The target is a TetR family transcriptional regulator.

Target sequence: MDDRNTKNGARSVLTEAESRAPRADATRNRDQLLAVATRVFASGDTEPSMRAIAREAGVGIATLYRHFPTRESLVDAVYRSQVVRLTTGARELLDQLPPAVAMRRWMDLFGDWIATKNGMLDTLLAMIETGEIAHDQTRIELLAAITTILDAGRAVDDLRRDVTAEDIAASLVGIFTVAPKPQREALASRLLDLLMDGLRPPVRR

Starting minibinder: SEERKDYVDSLLNYTLQGLQEAARRAGGDQAAWRRAASEMYFDFILLFSNLPEVLREGEEAGNPHFFEVKRLFEEALRD

Structure prediction before any mutation:
């Protein structure tokens, strides 16, 4: 009645967790922490503590600091990941959707970025003051993403030709200035739909 | 309250520095200065969506940086 299967079963569970490649597991853990932090920054009225973020992620504070040694390093990673999501999102949406639909969906990504950023403004200001974040680079990348979708829409007569990427960006900033929080998303959605009606090619007179 | 006052002062001072840099880059060209000031403001409000509230709070508090920011914007937008 010597049964290695029982011990192998219990050992197999623990061994599997311990035998995973450290680099792959560390990357997945870091990405999971980053995703949780992004959600926590987006959902609160005040900038969350590192302890609050660790609690939401289900990890100890030491584990969070191991991946992100400072609050600034976490905020930088969240900020950069959201900018990448905006820029890569434009092309990904165009690969799957007509340009006007892609533009409208990209505006949702913009709203998500605004909500996340609003949860970390104190730390962002400190980082901008020290030169750790270049604020003009974000505008350049934002305009490039809008231009990519706008050019695609013009090429197939799905978006009007007489508005600029700057007009669209200014409109989005205005909309999210008046609707900056998740509980105001119904207003933001209605204003984005109105903006999209204005971005379609004009009906011939 | 004191942390809020420090945040307001810091963001207003950083905004002032941005406007001063925009004026330097414009090199005395009024149209270039207006464009650079507008782009700087757009960059800042894009990053700090609470900037309108901070401007209002700075005005109400008599913050010296606010009055310098106001003066520079008025100069850039005149013509």
């Amino acid at each position: 009645m010597d049964d290695r299967n029982t011990k192998n079963g219990a050992r197999s569970v623990l061994t599997e967790a311990e035998s995973r490649a450290p680099r792959a597991d560390a990357t997945r853990n870091r990405d999971q922490l980053l995703a949780v932090a992004t959600r926590v920054f987006a959902s609160g009225d005040t900038e969350p503590s590192m302890r609050a973020i660790a609690r939401e992620a289900g990890v100890g504070i030491a584990t969070l600091y191991r991946h992100f040694p400072t609050r600034e390093s976490l905020v930088d990673a969240v900020y950069r990941s959201q900018v990448v999501r905006l820029t890569t999102g434009a092309r990904e949406l165009l690969d799957q959707l007509p340009p006007a639909v892609a533009m409208r969906r990209w505006m949702d990504l913009f709203g998500d970025w605004i909500a996340t950023k609003n949860g970390m403004l104190d730390t962002l200001l400190a980082m901008i003051e020290t030169g750790e974040i270049a604020h003009d680079q974000t505008r350049i990348e934002l305009l490039a993403a809008i231009t990519t979708i706008l050019d695609a829409g013009r090429a197939v007569d799905d978006l009007r030709r007489d508005v600029t990427a700057e007009d669209i960006a200014a409109s989005l900033v205005g909309i999210f200035t008046v609707a900056p929080k998740p509980q105001r998303e119904a207003l933001a959605s209605r204003l984005l739909d109105l903006l999209m009606d204005g971005l379609r090619p004009p009906v011939r007179r | 309250s004191e942390e809020r006052k420090d945040y307001v002062d810091s963001l207003l001072n950083y905004t002032l520095q941005g406007l001063q840099e925009a004026a330097r880059r414009a090199g005395g060209d009024q149209a270039a200065w207006r464009r650079a000031a507008s782009e700087m403001y757009f960059d800042f409000i894009l990053l700090f969506s609470n900037l309108p509230e901070v401007l209002r709070e700075g005005e109400e508090a008599g913050n010296p940086h606010f009055f310098e920011v106001k003066r520079l914007f008025e100069e850039a937008l005149r013509d």

All structures and binding effects described here come from computation, not from measurement.

## Candidate 1: Y14V

With Y14V, predicted binding improves greatly over the starting design. On the binder's first helix, Y14 lies against target I128 and E129 and hydrogen-bonds to H135. Valine touches L125 and E129 instead, while binder D43 takes up a hydrogen bond to H135 and binder F44 reaches I128. The smaller side chain may let both helices settle more snugly. This candidate becomes the parent, the design on which further swaps are made.

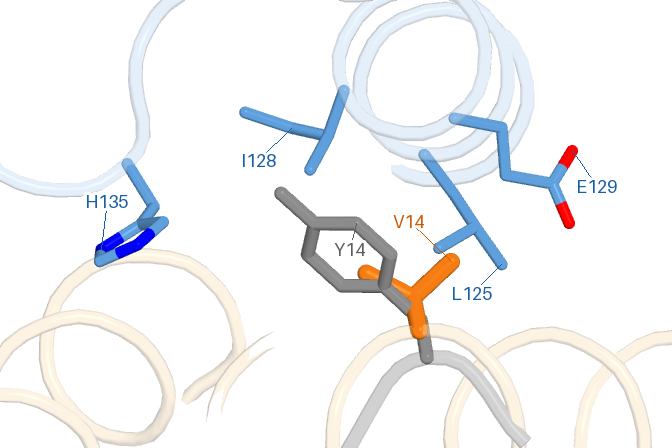
Y14V, with the old side chain in gray, the new one in orange and target L125, I128, E129 and H135 in blue. Each close-up shows one of several predicted models, with close polar atoms joined by dashes; only those that persist from model to model count as bonds in the text.

## Candidate 2: Y7M and L11K

Together, Y7M and L11K are predicted to make the binder far inferior to the parent. On the first helix, position 7 trades target L121 and L125 for D122, while lysine brings a charge beside L125. Poorer cover for these greasy leucines is a plausible cause, though neither swap can be blamed alone.

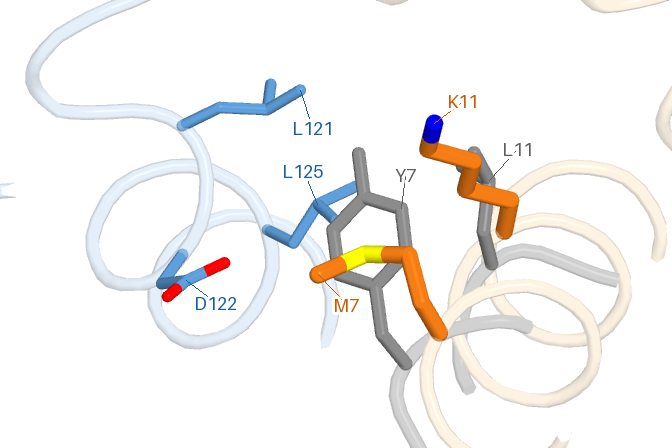
Y7M and L11K beside target L121, D122 and L125.

## Candidate 3: F44R

For F44R, the computed outcome is strongly negative for binding. From the second helix, F44 rests against target I128 and H135. Arginine hydrogen-bonds to H135 but loses that packing, and binder D43 lets go of H135. A new polar contact seems a poor substitute for a well-seated ring.

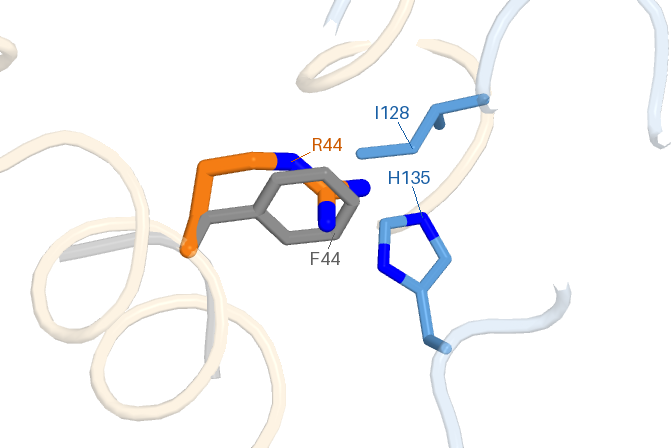
F44R with target I128 and H135.

## Candidate 4: E39W

With E39W, predicted binding weakens sharply. E39, on the second helix, forms a salt bridge with target R139, which tryptophan cannot do. The candidate has no reliable bound structure, so contacts cannot show what causes the drop.

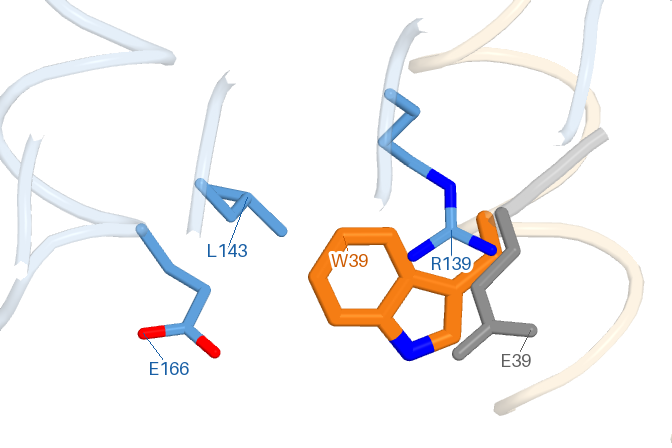
E39W near target R139, L143 and E166.

## Candidate 5: L46I

With L46I applied, binding is expected to be reduced. L46 reaches from the second helix into a pocket of target F110, W113, T138, R139 and L142. Isoleucine loses F110 and L142. Although it has the same volume as leucine, it branches closer to the backbone, which probably keeps it from filling the pocket.

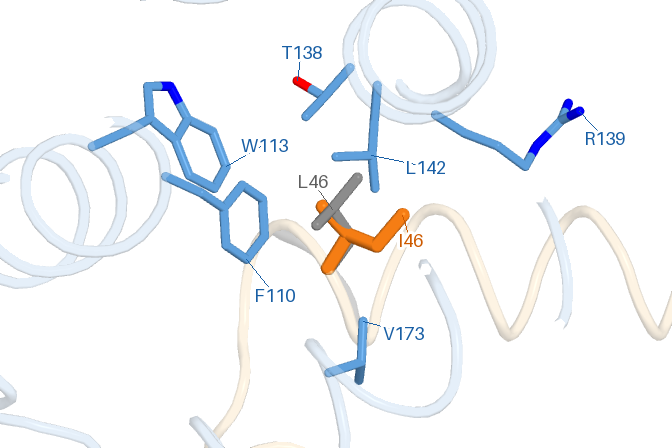
L46I among target F110, W113, T138, R139 and L142.

## Candidate 6: S10R

S10R improves modelled binding over the parent by a wide margin. Serine on the first helix touches only target L125. Arginine keeps that contact and adds a salt bridge to E129, and binder V14 now reaches I128. Arginine appears well matched to this site, offering a hydrocarbon stem to the leucine and a positive tip to the glutamate. This candidate is the new parent.

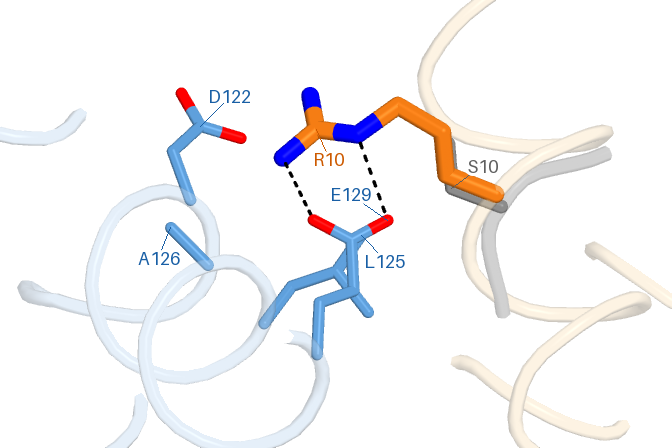
S10R beside target D122, L125, A126 and E129.

## Candidate 7: L11S and V14H

L11S with V14H yields a binder predicted to be much inferior to the parent. On the first helix, L11 and V14 both cover target L125, and V14 also meets I128 and E129. The candidate cannot be placed with confidence. Both swaps add polarity against a largely nonpolar patch, a possible cause, but their effects cannot be separated.

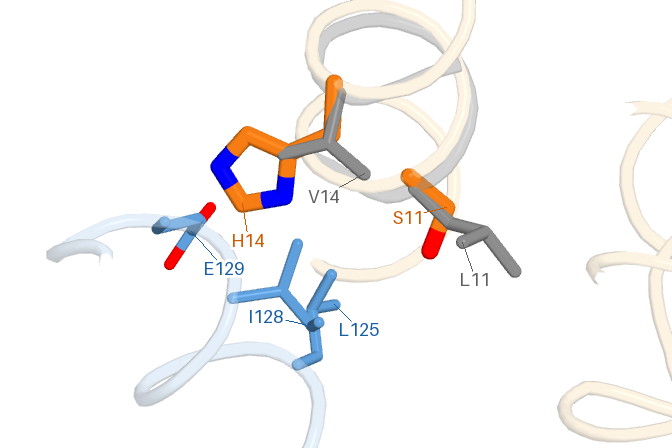
L11S and V14H laid onto the parent's pose, near target L125, I128 and E129.

## Candidate 8: I45D

The computed effect of I45D on binding is heavily negative. I45, on the second helix, sits against target V173, and no dependable pose emerges for the aspartate version. Burying a carboxylate against valine would strip away its water without supplying a partner, which may explain the loss.

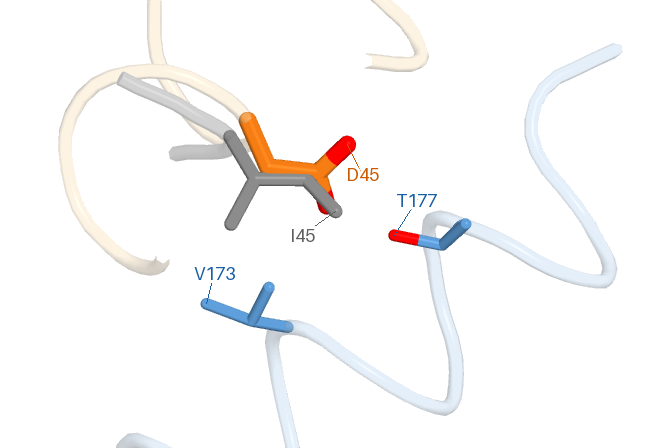
I45D laid onto the parent's pose, near target V173 and T177.

## Candidate 9: L46Q

With L46Q, predicted binding falls steeply. Of the target residues surrounding L46, glutamine retains only W113. The hydrogen bonds to target K117 from this position's backbone and from binder S49 also disappear. Taken with L46I, this suggests that the pocket needs both leucine's shape and its nonpolar character.

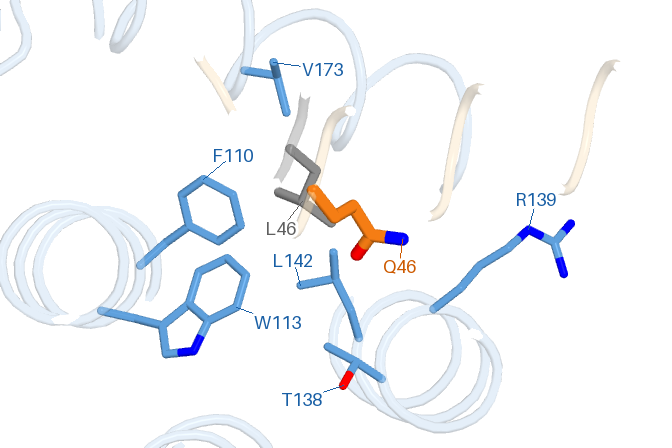
L46Q among target F110, W113, T138, R139 and L142.

## Candidate 10: S38K and I45L

With S38K and I45L applied to the second helix, expected binding is greatly reduced. The binder adopts a different pose. S38 has no stable partner, whereas K38 meets target L121 and L125 and forms a salt bridge with D122. Position 45 leaves target V173 and only grazes H135. Lysine may favor the rearrangement, but this pair does not isolate its effect.

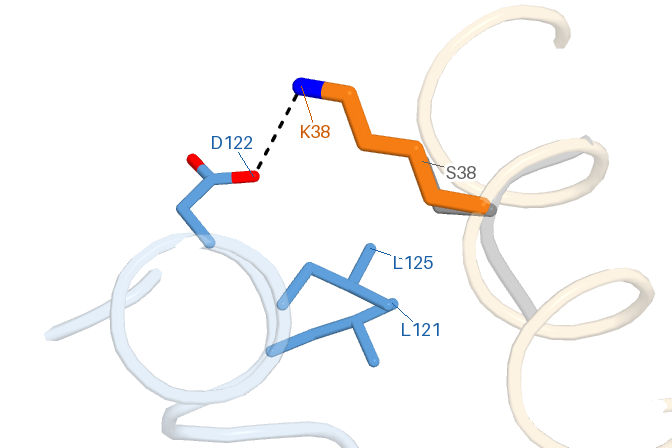
S38K with the parent laid onto the new pose, near target L121, D122 and L125.

## Candidate 11: M40V and I45L

M40V with I45L improves predicted binding over the parent. The contacts of these second-helix residues do not explain why: position 40 still just brushes target H135, and position 45 still rests on V173. Neither swap earns the credit alone, although leucine at 45 is evidently compatible with the V173 contact. Both are carried into the new parent.

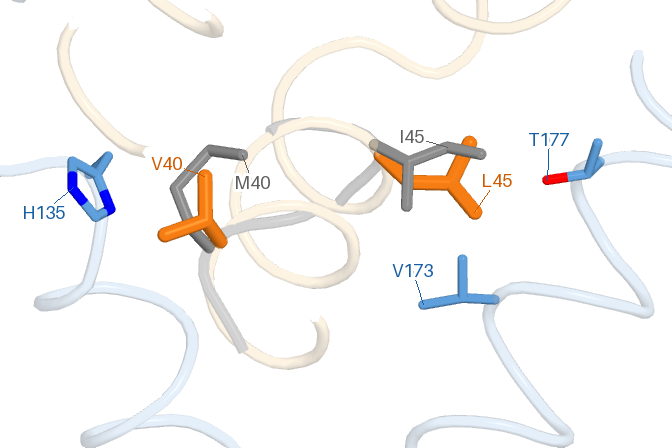
M40V and I45L with target H135, V173 and T177.

## Candidate 12: F44T and L47E

In modelled binding, F44T and L47E leave the candidate far inferior to the parent. On the second helix, threonine gives up the ring's packing against target I128 and H135. Glutamate keeps L47's contacts with target Y79 and H135, adds a hydrogen bond to Y79, and exchanges a backbone hydrogen bond to K117 for a salt bridge. Binder D43 also loses its hydrogen bond to H135. The new polar contacts apparently cannot repay the pair's combined costs.

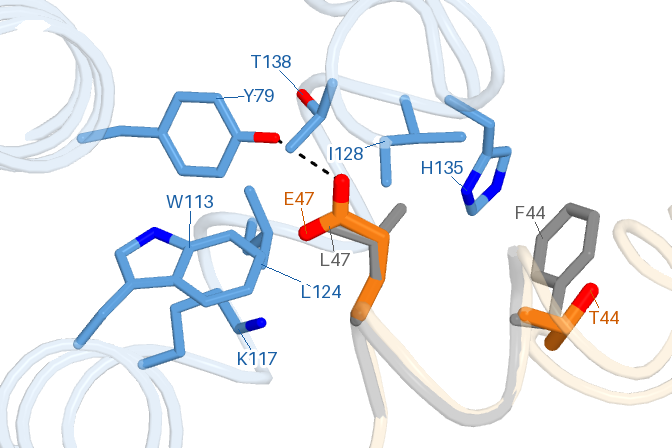
F44T and L47E with target Y79, K117, I128 and H135.

## Candidate 13: D43W

For D43W, the computed result is strongly unfavorable to binding. D43, on the second helix, hydrogen-bonds to target H135, touches D136 and forms a salt bridge with R139. Tryptophan still leans on H135 and R139 but makes neither polar bond, and binder F42, L46 and L47 all lose contacts. A small acid seems to suit this polar spot much better than a bulky ring.

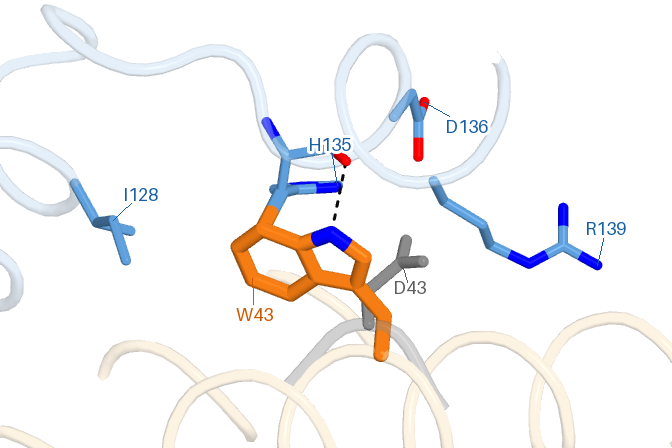
D43W beside target I128, H135, D136 and R139.

## Candidate 14: R10F

With R10F, modelled binding weakens greatly. Phenylalanine could in principle cover target L125, but it cannot replace the salt bridge to E129. No trustworthy pose is available to check this, yet arginine's advantage over both serine and phenylalanine suggests that the charge matters.

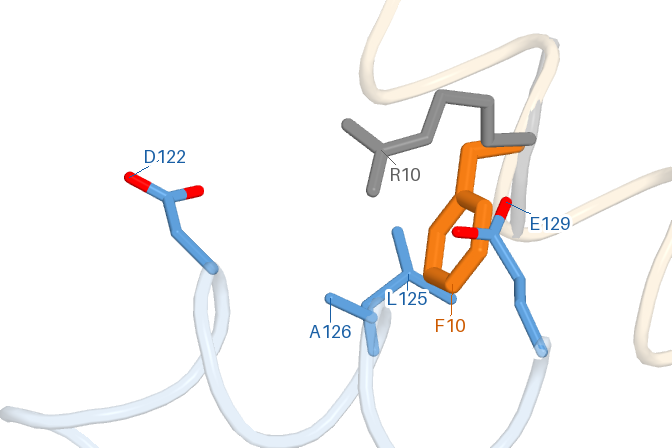
R10F laid onto the parent's pose, near target D122, L125, A126 and E129.

## Candidate 15: E39Y

With E39Y applied, binding is expected to stay about level. Tyrosine loses the salt bridge to target R139 but still lies against that residue, and it gains a hydrogen bond to target E166. The exchange may roughly balance, so lost charge alone is unlikely to explain E39W. The parent keeps E39.

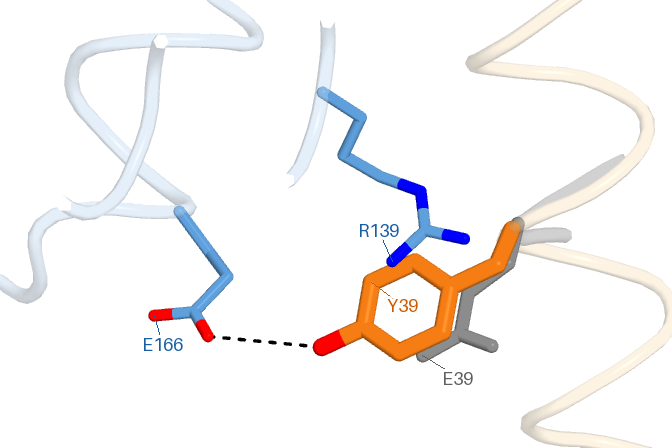
E39Y with target R139 and E166.

## Candidate 16: F42L and F48Q

Under F42L and F48Q, predicted binding deteriorates severely. On the second helix, F42 spans target R139, A169, A170 and V173, whereas leucine meets R139 and L143. In the following loop, binder F48 covers target L121, L124, L125 and I128, whereas glutamine scarcely reaches L121. Both swaps shed nonpolar packing, and either or both could be responsible.

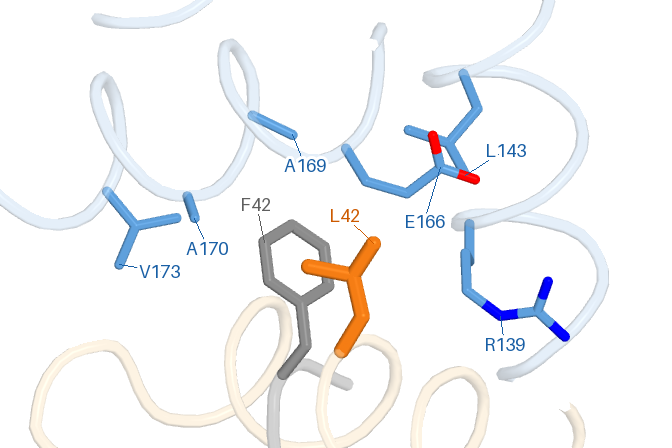
F42L among target R139, L143, A169, A170 and V173.

## Candidate 17: E39I

E39I is predicted to make the binder far inferior to the parent. The salt bridge to target R139 is no longer possible, and the bound arrangement is uncertain. Glutamate and tyrosine both end in an oxygen that can bond to the target, which isoleucine and tryptophan lack. That fits every variant tried here, but remains an inference.

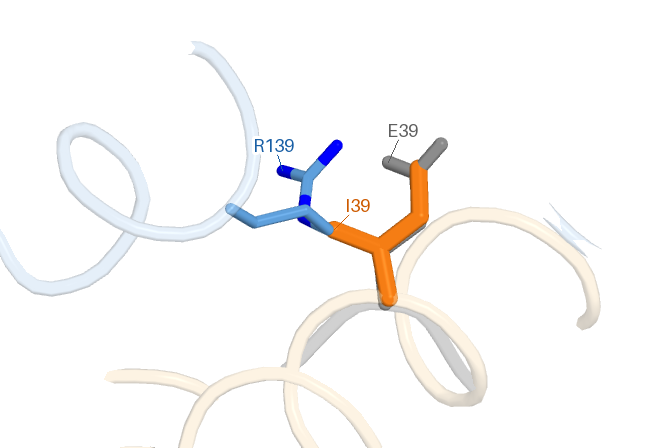
E39I laid onto the parent's pose, beside target R139.

## The final design and what the target favors

The best design overall is candidate 11, which carries S10R, Y14V, M40V and I45L. It is predicted to bind far better than the start, with a confidently modelled interface.

Final sequence: SEERKDYVDRLLNVTLQGLQEAARRAGGDQAAWRRAASEVYFDFLLLFSNLPEVLREGEEAGNPHFFEVKRLFEEALRD

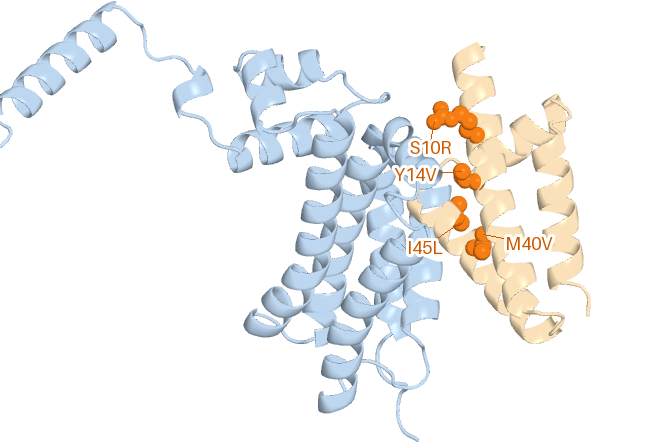
The whole final complex, with the target in pale blue, the binder in pale orange and side chains that differ from the start as orange spheres.

The predictions favor a nonpolar core on the binder's second helix and adjoining loop. Single swaps support leucine at 46 in the target's F110, W113 and L142 pocket, phenylalanine at 44 against I128 and H135, and an aliphatic residue at 45 against V173. Binder F42, L47 and F48 extend this surface, and Y7 and L11 cover target L125 from the first helix, though the evidence for these comes from paired swaps. At binder position 14, compact valine is preferred to tyrosine.

Around that core, the predictions favor specific polar partners: arginine at 10 for target E129, aspartate at 43 for target H135 and R139, and glutamate or tyrosine at 39. They disfavor polar or charged side chains in the nonpolar core, branching near the backbone at 46, the aromatic replacements tried at 10 and 43, and tryptophan or isoleucine at 39. An added salt bridge is favored here only when the surrounding packing stays intact.